# A nanobody against a gammaproteobacterial sulfurtransferase

The target was a sulfurtransferase from Gammaproteobacteria.

Target sequence: MSKPPLYETPDKPVMADPSDPMSDLEEWSESRAHVLATEEGITLSDEHMALLHGLRELYRKNPHFHAREALECMEDRTAANGGKKHLYELFPKGPVRQACKIAGLPVPADAKNESFGSVM

Starting nanobody, numbered sequentially along the chain: EVQLLESGGGLVQPGGSLRLSCAASGFTFSTHDMSWVRQAPGKGPEWVSGISSTSYEKYYARSVKGRFTISRDNSKNTLYLQMNSLRAEDTAVYYCARINPESKRPYTLSGVDYRGQGTLVTVSS

In silico complex, binder last:
Amino acid sequence: MSKPPLYETPDKPVMADPSDPMSDLEEWSESRAHVLATEEGITLSDEHMALLHGLRELYRKNPHFHAREALECMEDRTAANGGKKHLYELFPKGPVRQACKIAGLPVPADAKNESFGSVM
Amino acid sequence: EVQLLESGGGLVQPGGSLRLSCAASGFTFSTHDMSWVRQAPGKGPEWVSGISSTSYEKYYARSVKGRFTISRDNSKNTLYLQMNSLRAEDTAVYYCARINPESKRPYTLSGVDYRGQGTLVTVSS
């Protein structure tokens, strides 16, 4: 199985593969995720982190995923722990919106309840 | 204050192995990505390897991939580097390095915000 594209050997940033959807994103790390989560009022657990990695995998396969697809992906991963209800415990202000922000992904338009209700 | 203390360096023959350790304190180790950087005598620093806070992601410089293995034990606040099949060109001071959580290039030299005093590895017949 091939390694991630962030395989580094020099000081200079690795040039992204233009066909890789992740190339359109700022580089992300688990350390960065902890900073972003703190801004959202969340202390990340291993369960949170696994969900974030799952969303990043979903984005790689379908960079235009909708909020429902993201929610289903997350529900499948938490089914044994209470599914959707547990997701709102992990991400109280909206699982898709918060998890995408913390995972360094664009938030799907249909997950921006605050944005949908406001002048855009 | 952030402290990183490397150990395990020494003299080893080509083809040999060493395991470096790094004891971390003064910050929450378990939420930080970490790296190893080395500096050969008379040369500039070289990024060697990096590992995410949960060990989900591990990265290696091309020069060491397949020979070195990075790992960590968050319960002991310790970072490790297993170095196998050592070569003369691996001779360097090896530094444990913390990755700046604000960095846009975390797995590079510029992603490091703190490093330790280093431990010397000499590969020589």

Every structure and every verdict on binding described here came from computation, and none from experiment.

## Candidate 1: K104H

With K104H, predicted binding stayed about level with that of the starting design. The lysine, in the binder's CDR3, had only grazed target E26, E27 and R32, and the histidine remained just as marginal beside E26 and E27. There was apparently little to lose, and the starting design stood as the running best.

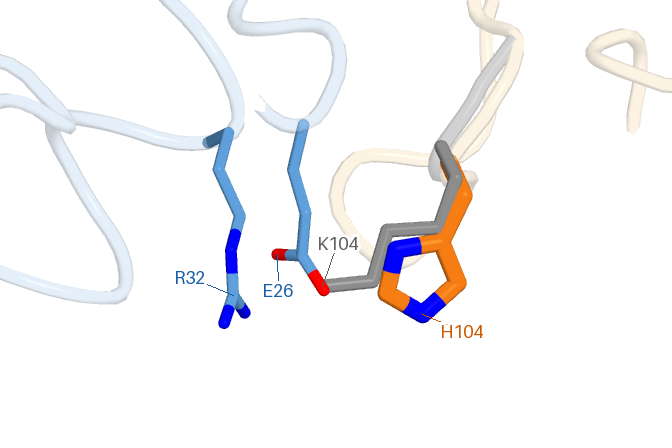
K104H near target E26 and R32, with the old side chain in gray, the new one in orange and target residues in blue. Throughout, dashed lines are the polar contacts of just the one model drawn; a bond that most other predictions lack is treated as absent in the text.

## Candidate 2: E102L

According to the prediction, E102L made the binder better at holding the target. The CDR3 glutamate had formed a salt bridge with target R32, whereas leucine, in a shifted pose, lay against target V35. Exposed ion pairs often yield little because water competes for both partners, so covering a nonpolar patch of helix may have been worth more. The mutation was carried forward.

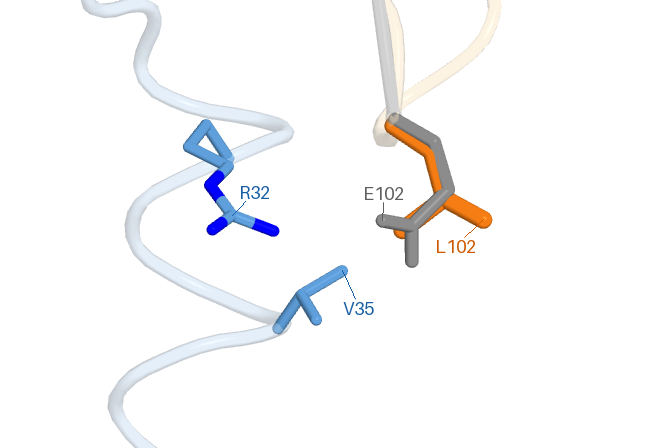
E102L with target R32 and V35, the old binder superimposed on the new pose.

## Candidate 3: S53L

Introducing S53L was expected to weaken binding relative to the running best. This CDR2 serine had hydrogen-bonded to target E30 through both backbone and side chain. Leucine kept the backbone bond and, as the pose moved, pressed against target E30, S31 and H34. The added packing probably did not repay the loss of a hydroxyl beside a carboxylate, and serine stayed.

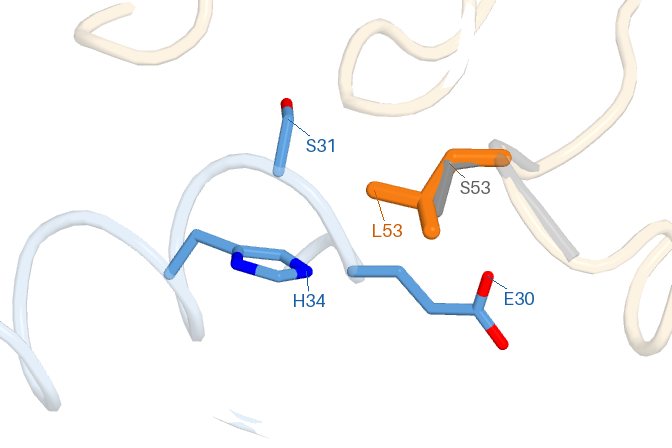
S53L with target E30, S31 and H34, the old binder superimposed on the new pose.

## Candidate 4: Y56D

For Y56D, predicted binding deteriorated sharply against the running best. The CDR2 tyrosine had rested on target H53, but the aspartate variant could not be placed reliably, leaving its contacts unknown. Loss of ring packing and a new negative charge near target E30 were both plausible causes. The mutation was dropped.

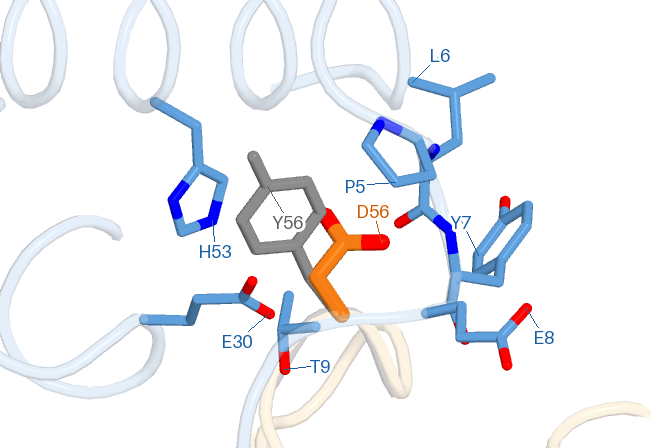
Y56D overlaid on the earlier pose, with target residues including Y7, E8, E30 and H53.

## Candidate 5: P101W

The prediction showed P101W making the binder worse at holding the target. In the running best, this CDR3 proline lay against target S31. Tryptophan also reached target H34 and V35, but the pose shifted, and a salt bridge that binder K104 had by then formed with target E26 was lost. Accommodating the large ring may have cost more than its contacts returned, and proline was retained.

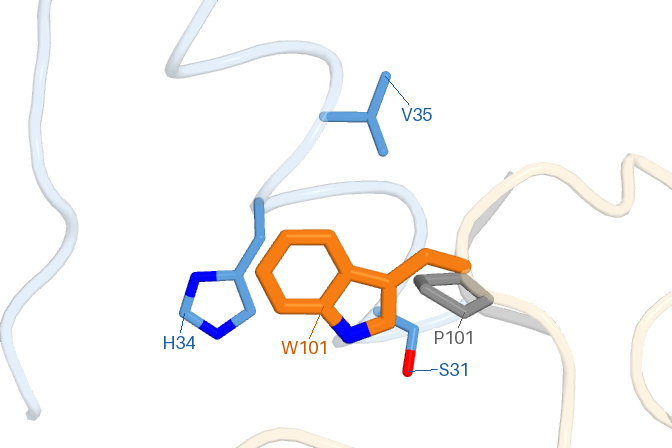
P101W with target S31, H34 and V35, the old binder superimposed on the new pose.

## Candidate 6: K104P

With K104P introduced, binding was expected to stay about the same. The salt bridge to target E26 disappeared, and proline merely brushed target E27. In the adjusted pose, binder P101 gained contact with target V35, while binder T31 lost a backbone hydrogen bond to target S31. Either these changes offset each other or the bridge mattered little. The running best was unchanged.

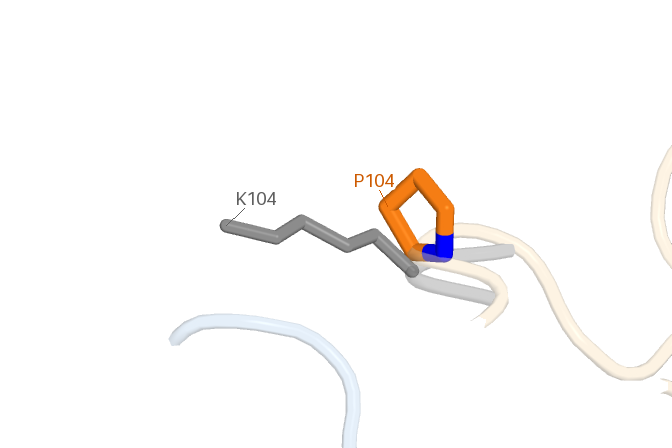
K104P, the old binder superimposed on the new pose, with no target residue near enough to be drawn.

## Candidate 7: D33F

For D33F, modelled binding fell far below that of the running best. The CDR1 aspartate had hydrogen-bonded to target S29 and S31, including the backbone of S31, despite lying near the like charge of target E30. No trustworthy pose emerged with phenylalanine. A bulky ring unable to replace those side-chain bonds probably outweighed any relief from repulsion, and aspartate stayed.

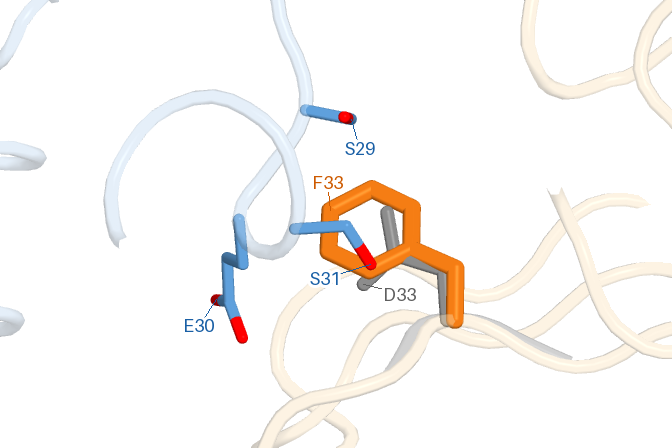
D33F overlaid on the earlier pose, with target S29, E30 and S31.

## Candidate 8: S53K

According to the prediction, S53K made the binder much worse at holding the target. Lysine might have seemed a natural partner for target E30, but serine already hydrogen-bonded to that residue, and the variant had no dependable pose. The site appeared to need a short donor more than an opposite charge. Lysine was not kept.

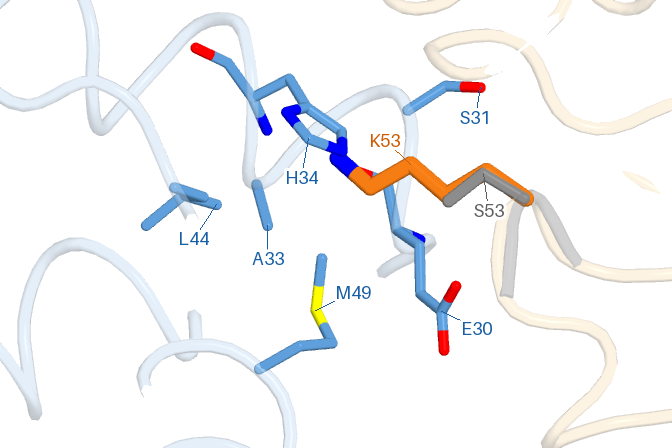
S53K overlaid on the earlier pose, with target residues including E30, H34 and M49.

## Candidate 9: T54S

Introducing T54S was expected to improve binding. Serine preserved this CDR2 position's backbone and side-chain hydrogen bonds to target E30, while giving up threonine's packing against target E30 and M49. As the pose shifted, binder S53 gained a hydrogen bond to target H34, although binder T31 lost its backbone bond to target S31 and binder D33 its bond to target S29. Removing the methyl group may have let the loop settle more favorably. T54S joined E102L in the running best.

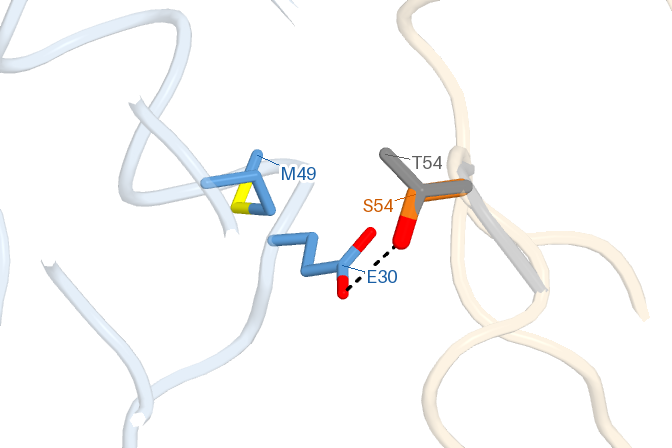
T54S with target E30 and M49, the old binder superimposed on the new pose.

## Candidate 10: P106F

With P106F, predicted binding improved on the running best. Where the CDR3 proline had leaned on target S29, phenylalanine spread across target E27, W28, S29 and R32 and made a backbone hydrogen bond to E27. In the new pose, binder P101 and L102 gained backbone bonds to target R32, and binder D33 recovered its bond to target S29 while losing a backbone bond to S31. Both the broad ring and a main chain freed from proline's constraints may have contributed. The mutation was carried forward.

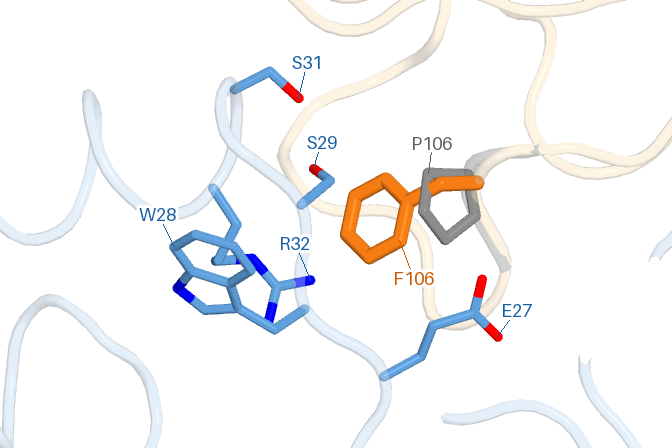
P106F with target E27, W28, S29, S31 and R32.

## Candidate 11: Y107F

By the prediction, Y107F left the binder about as good at holding the target as before. The CDR3 tyrosine had lain against target K12, whereas phenylalanine, after a shift in pose, only skimmed target E27 and S29. Neither the hydroxyl nor the K12 contact seemed essential. The running best kept its tyrosine.

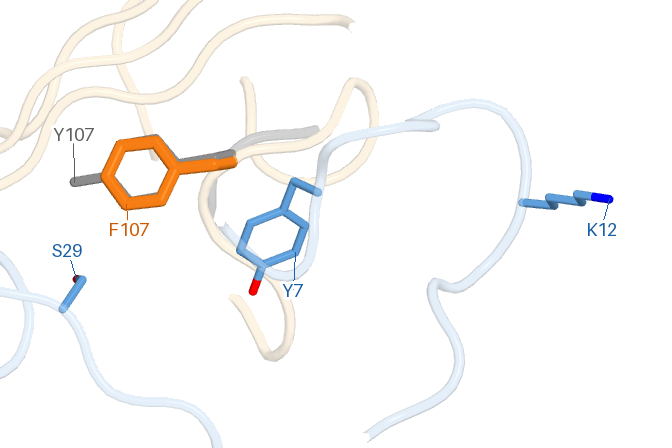
Y107F with target Y7, K12 and S29.

## Candidate 12: F106I

With F106I introduced, binding was expected to weaken greatly. Isoleucine still touched target E27 and S29, but lost the packing against target W28 and R32 and the backbone bond to E27. The pose moved, costing binder D33 its bond to target S29 and binder L102 its backbone bond to target R32. In exchange, D33 regained a backbone bond to target S31, and L102 its contact with target V35. Hydrophobicity alone appeared to be no substitute for a flat, far-reaching ring, and phenylalanine stayed.

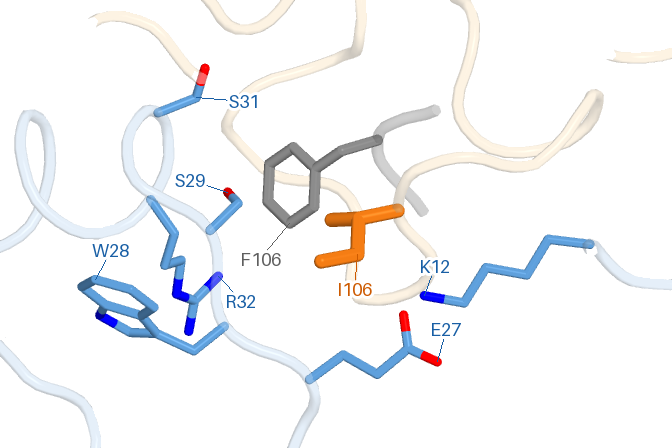
F106I with target residues including E27, W28, S29 and R32.

## Candidate 13: S53R

For S53R, computed binding deteriorated severely relative to the running best. The serine by now hydrogen-bonded to both target E30 and H34, and the arginine variant could not be positioned with confidence. As with lysine, excess length probably overrode any attraction of charge. The mutation was set aside.

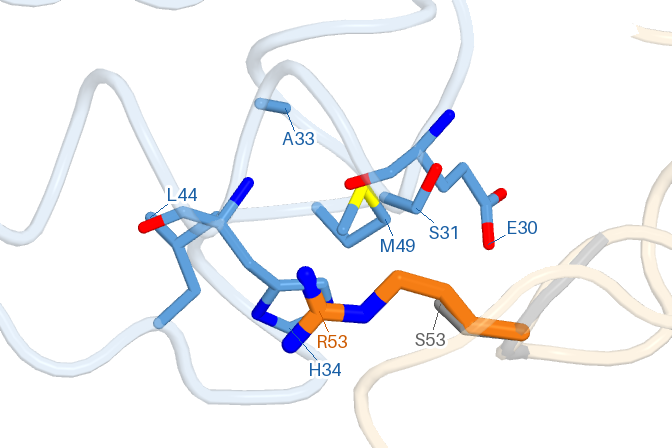
S53R overlaid on the earlier pose, with target residues including E30, H34 and M49.

## Candidate 14: S53Y

According to the prediction, S53Y made the binder far worse at holding the target, and no reliable pose was found. Tyrosine offered a hydroxyl, but at the end of a large ring, presumably too far out to reproduce serine's bonds to target E30 and H34. Serine was again retained.

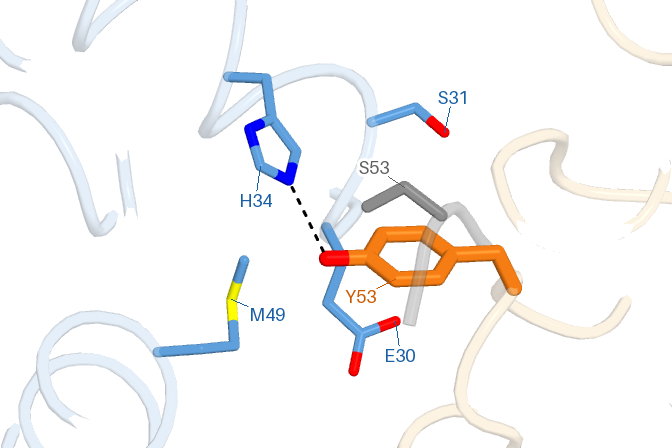
S53Y with target E30, S31, H34 and M49.

## Candidate 15: T31I

Introducing T31I was expected to leave binding about the same. Although the pose shifted, isoleucine sat against target H34 just as the CDR1 threonine had. Either branched side chain seemed adequate for this contact, and the mutation was not adopted.

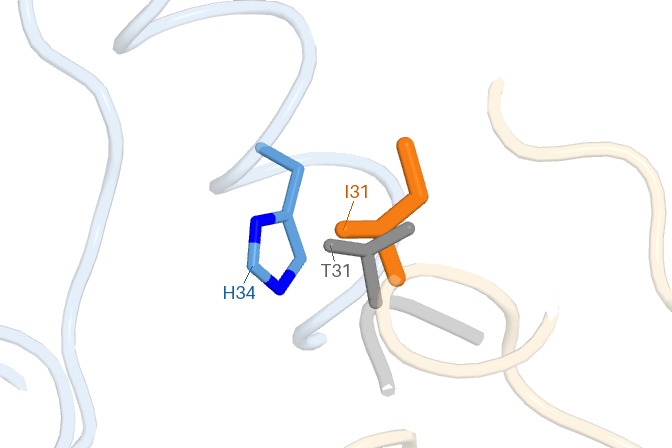
T31I with target H34.

## The resulting design: E102L/T54S/P106F

The best design overall carried E102L/T54S/P106F. Its interface was modelled with confidence, and its predicted binding was far better than that of the start.

Final sequence: EVQLLESGGGLVQPGGSLRLSCAASGFTFSTHDMSWVRQAPGKGPEWVSGISSSSYEKYYARSVKGRFTISRDNSKNTLYLQMNSLRAEDTAVYYCARINPLSKRFYTLSGVDYRGQGTLVTVSS

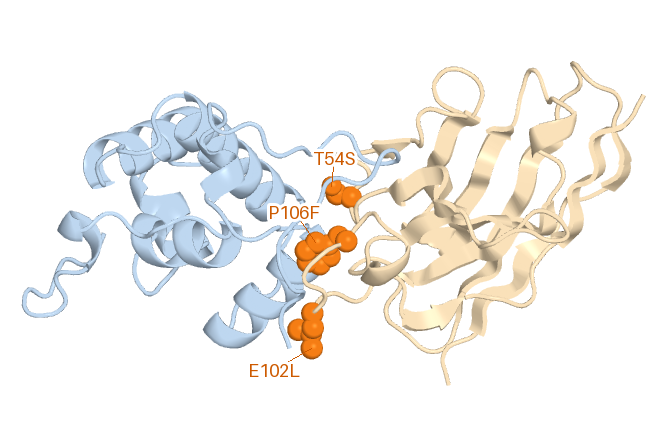
The whole final complex, with the target in pale blue, the binder in pale orange and the side chains that differ from the start as orange spheres.

## What this target asked of a binder

The predictions favored small hydroxyl-bearing residues around target E30, which binder S52, S53 and S54 held through hydrogen bonds. Serine outperformed threonine at position 54, and every larger residue tried at 53 did worse, whether aliphatic, aromatic or positively charged. They also favored keeping binder D33 as a compact polar partner for target S29 and S31, and binder Y56 against target H53. A bulky nonpolar ring at 33 and an aspartate at 56 were changes to avoid.

In CDR3, the predictions favored phenylalanine at 106, covering target E27, W28, S29 and R32, over either proline or isoleucine. They preferred leucine to glutamate at 102, although its packing against target V35 did not persist in the final pose, and proline to tryptophan at 101. Binder positions 31, 104 and 107 tolerated the mutations tried without benefiting from them. Bulk was thus rewarded at position 106 and best kept out of the close hydrogen-bond network around target E30 and S31.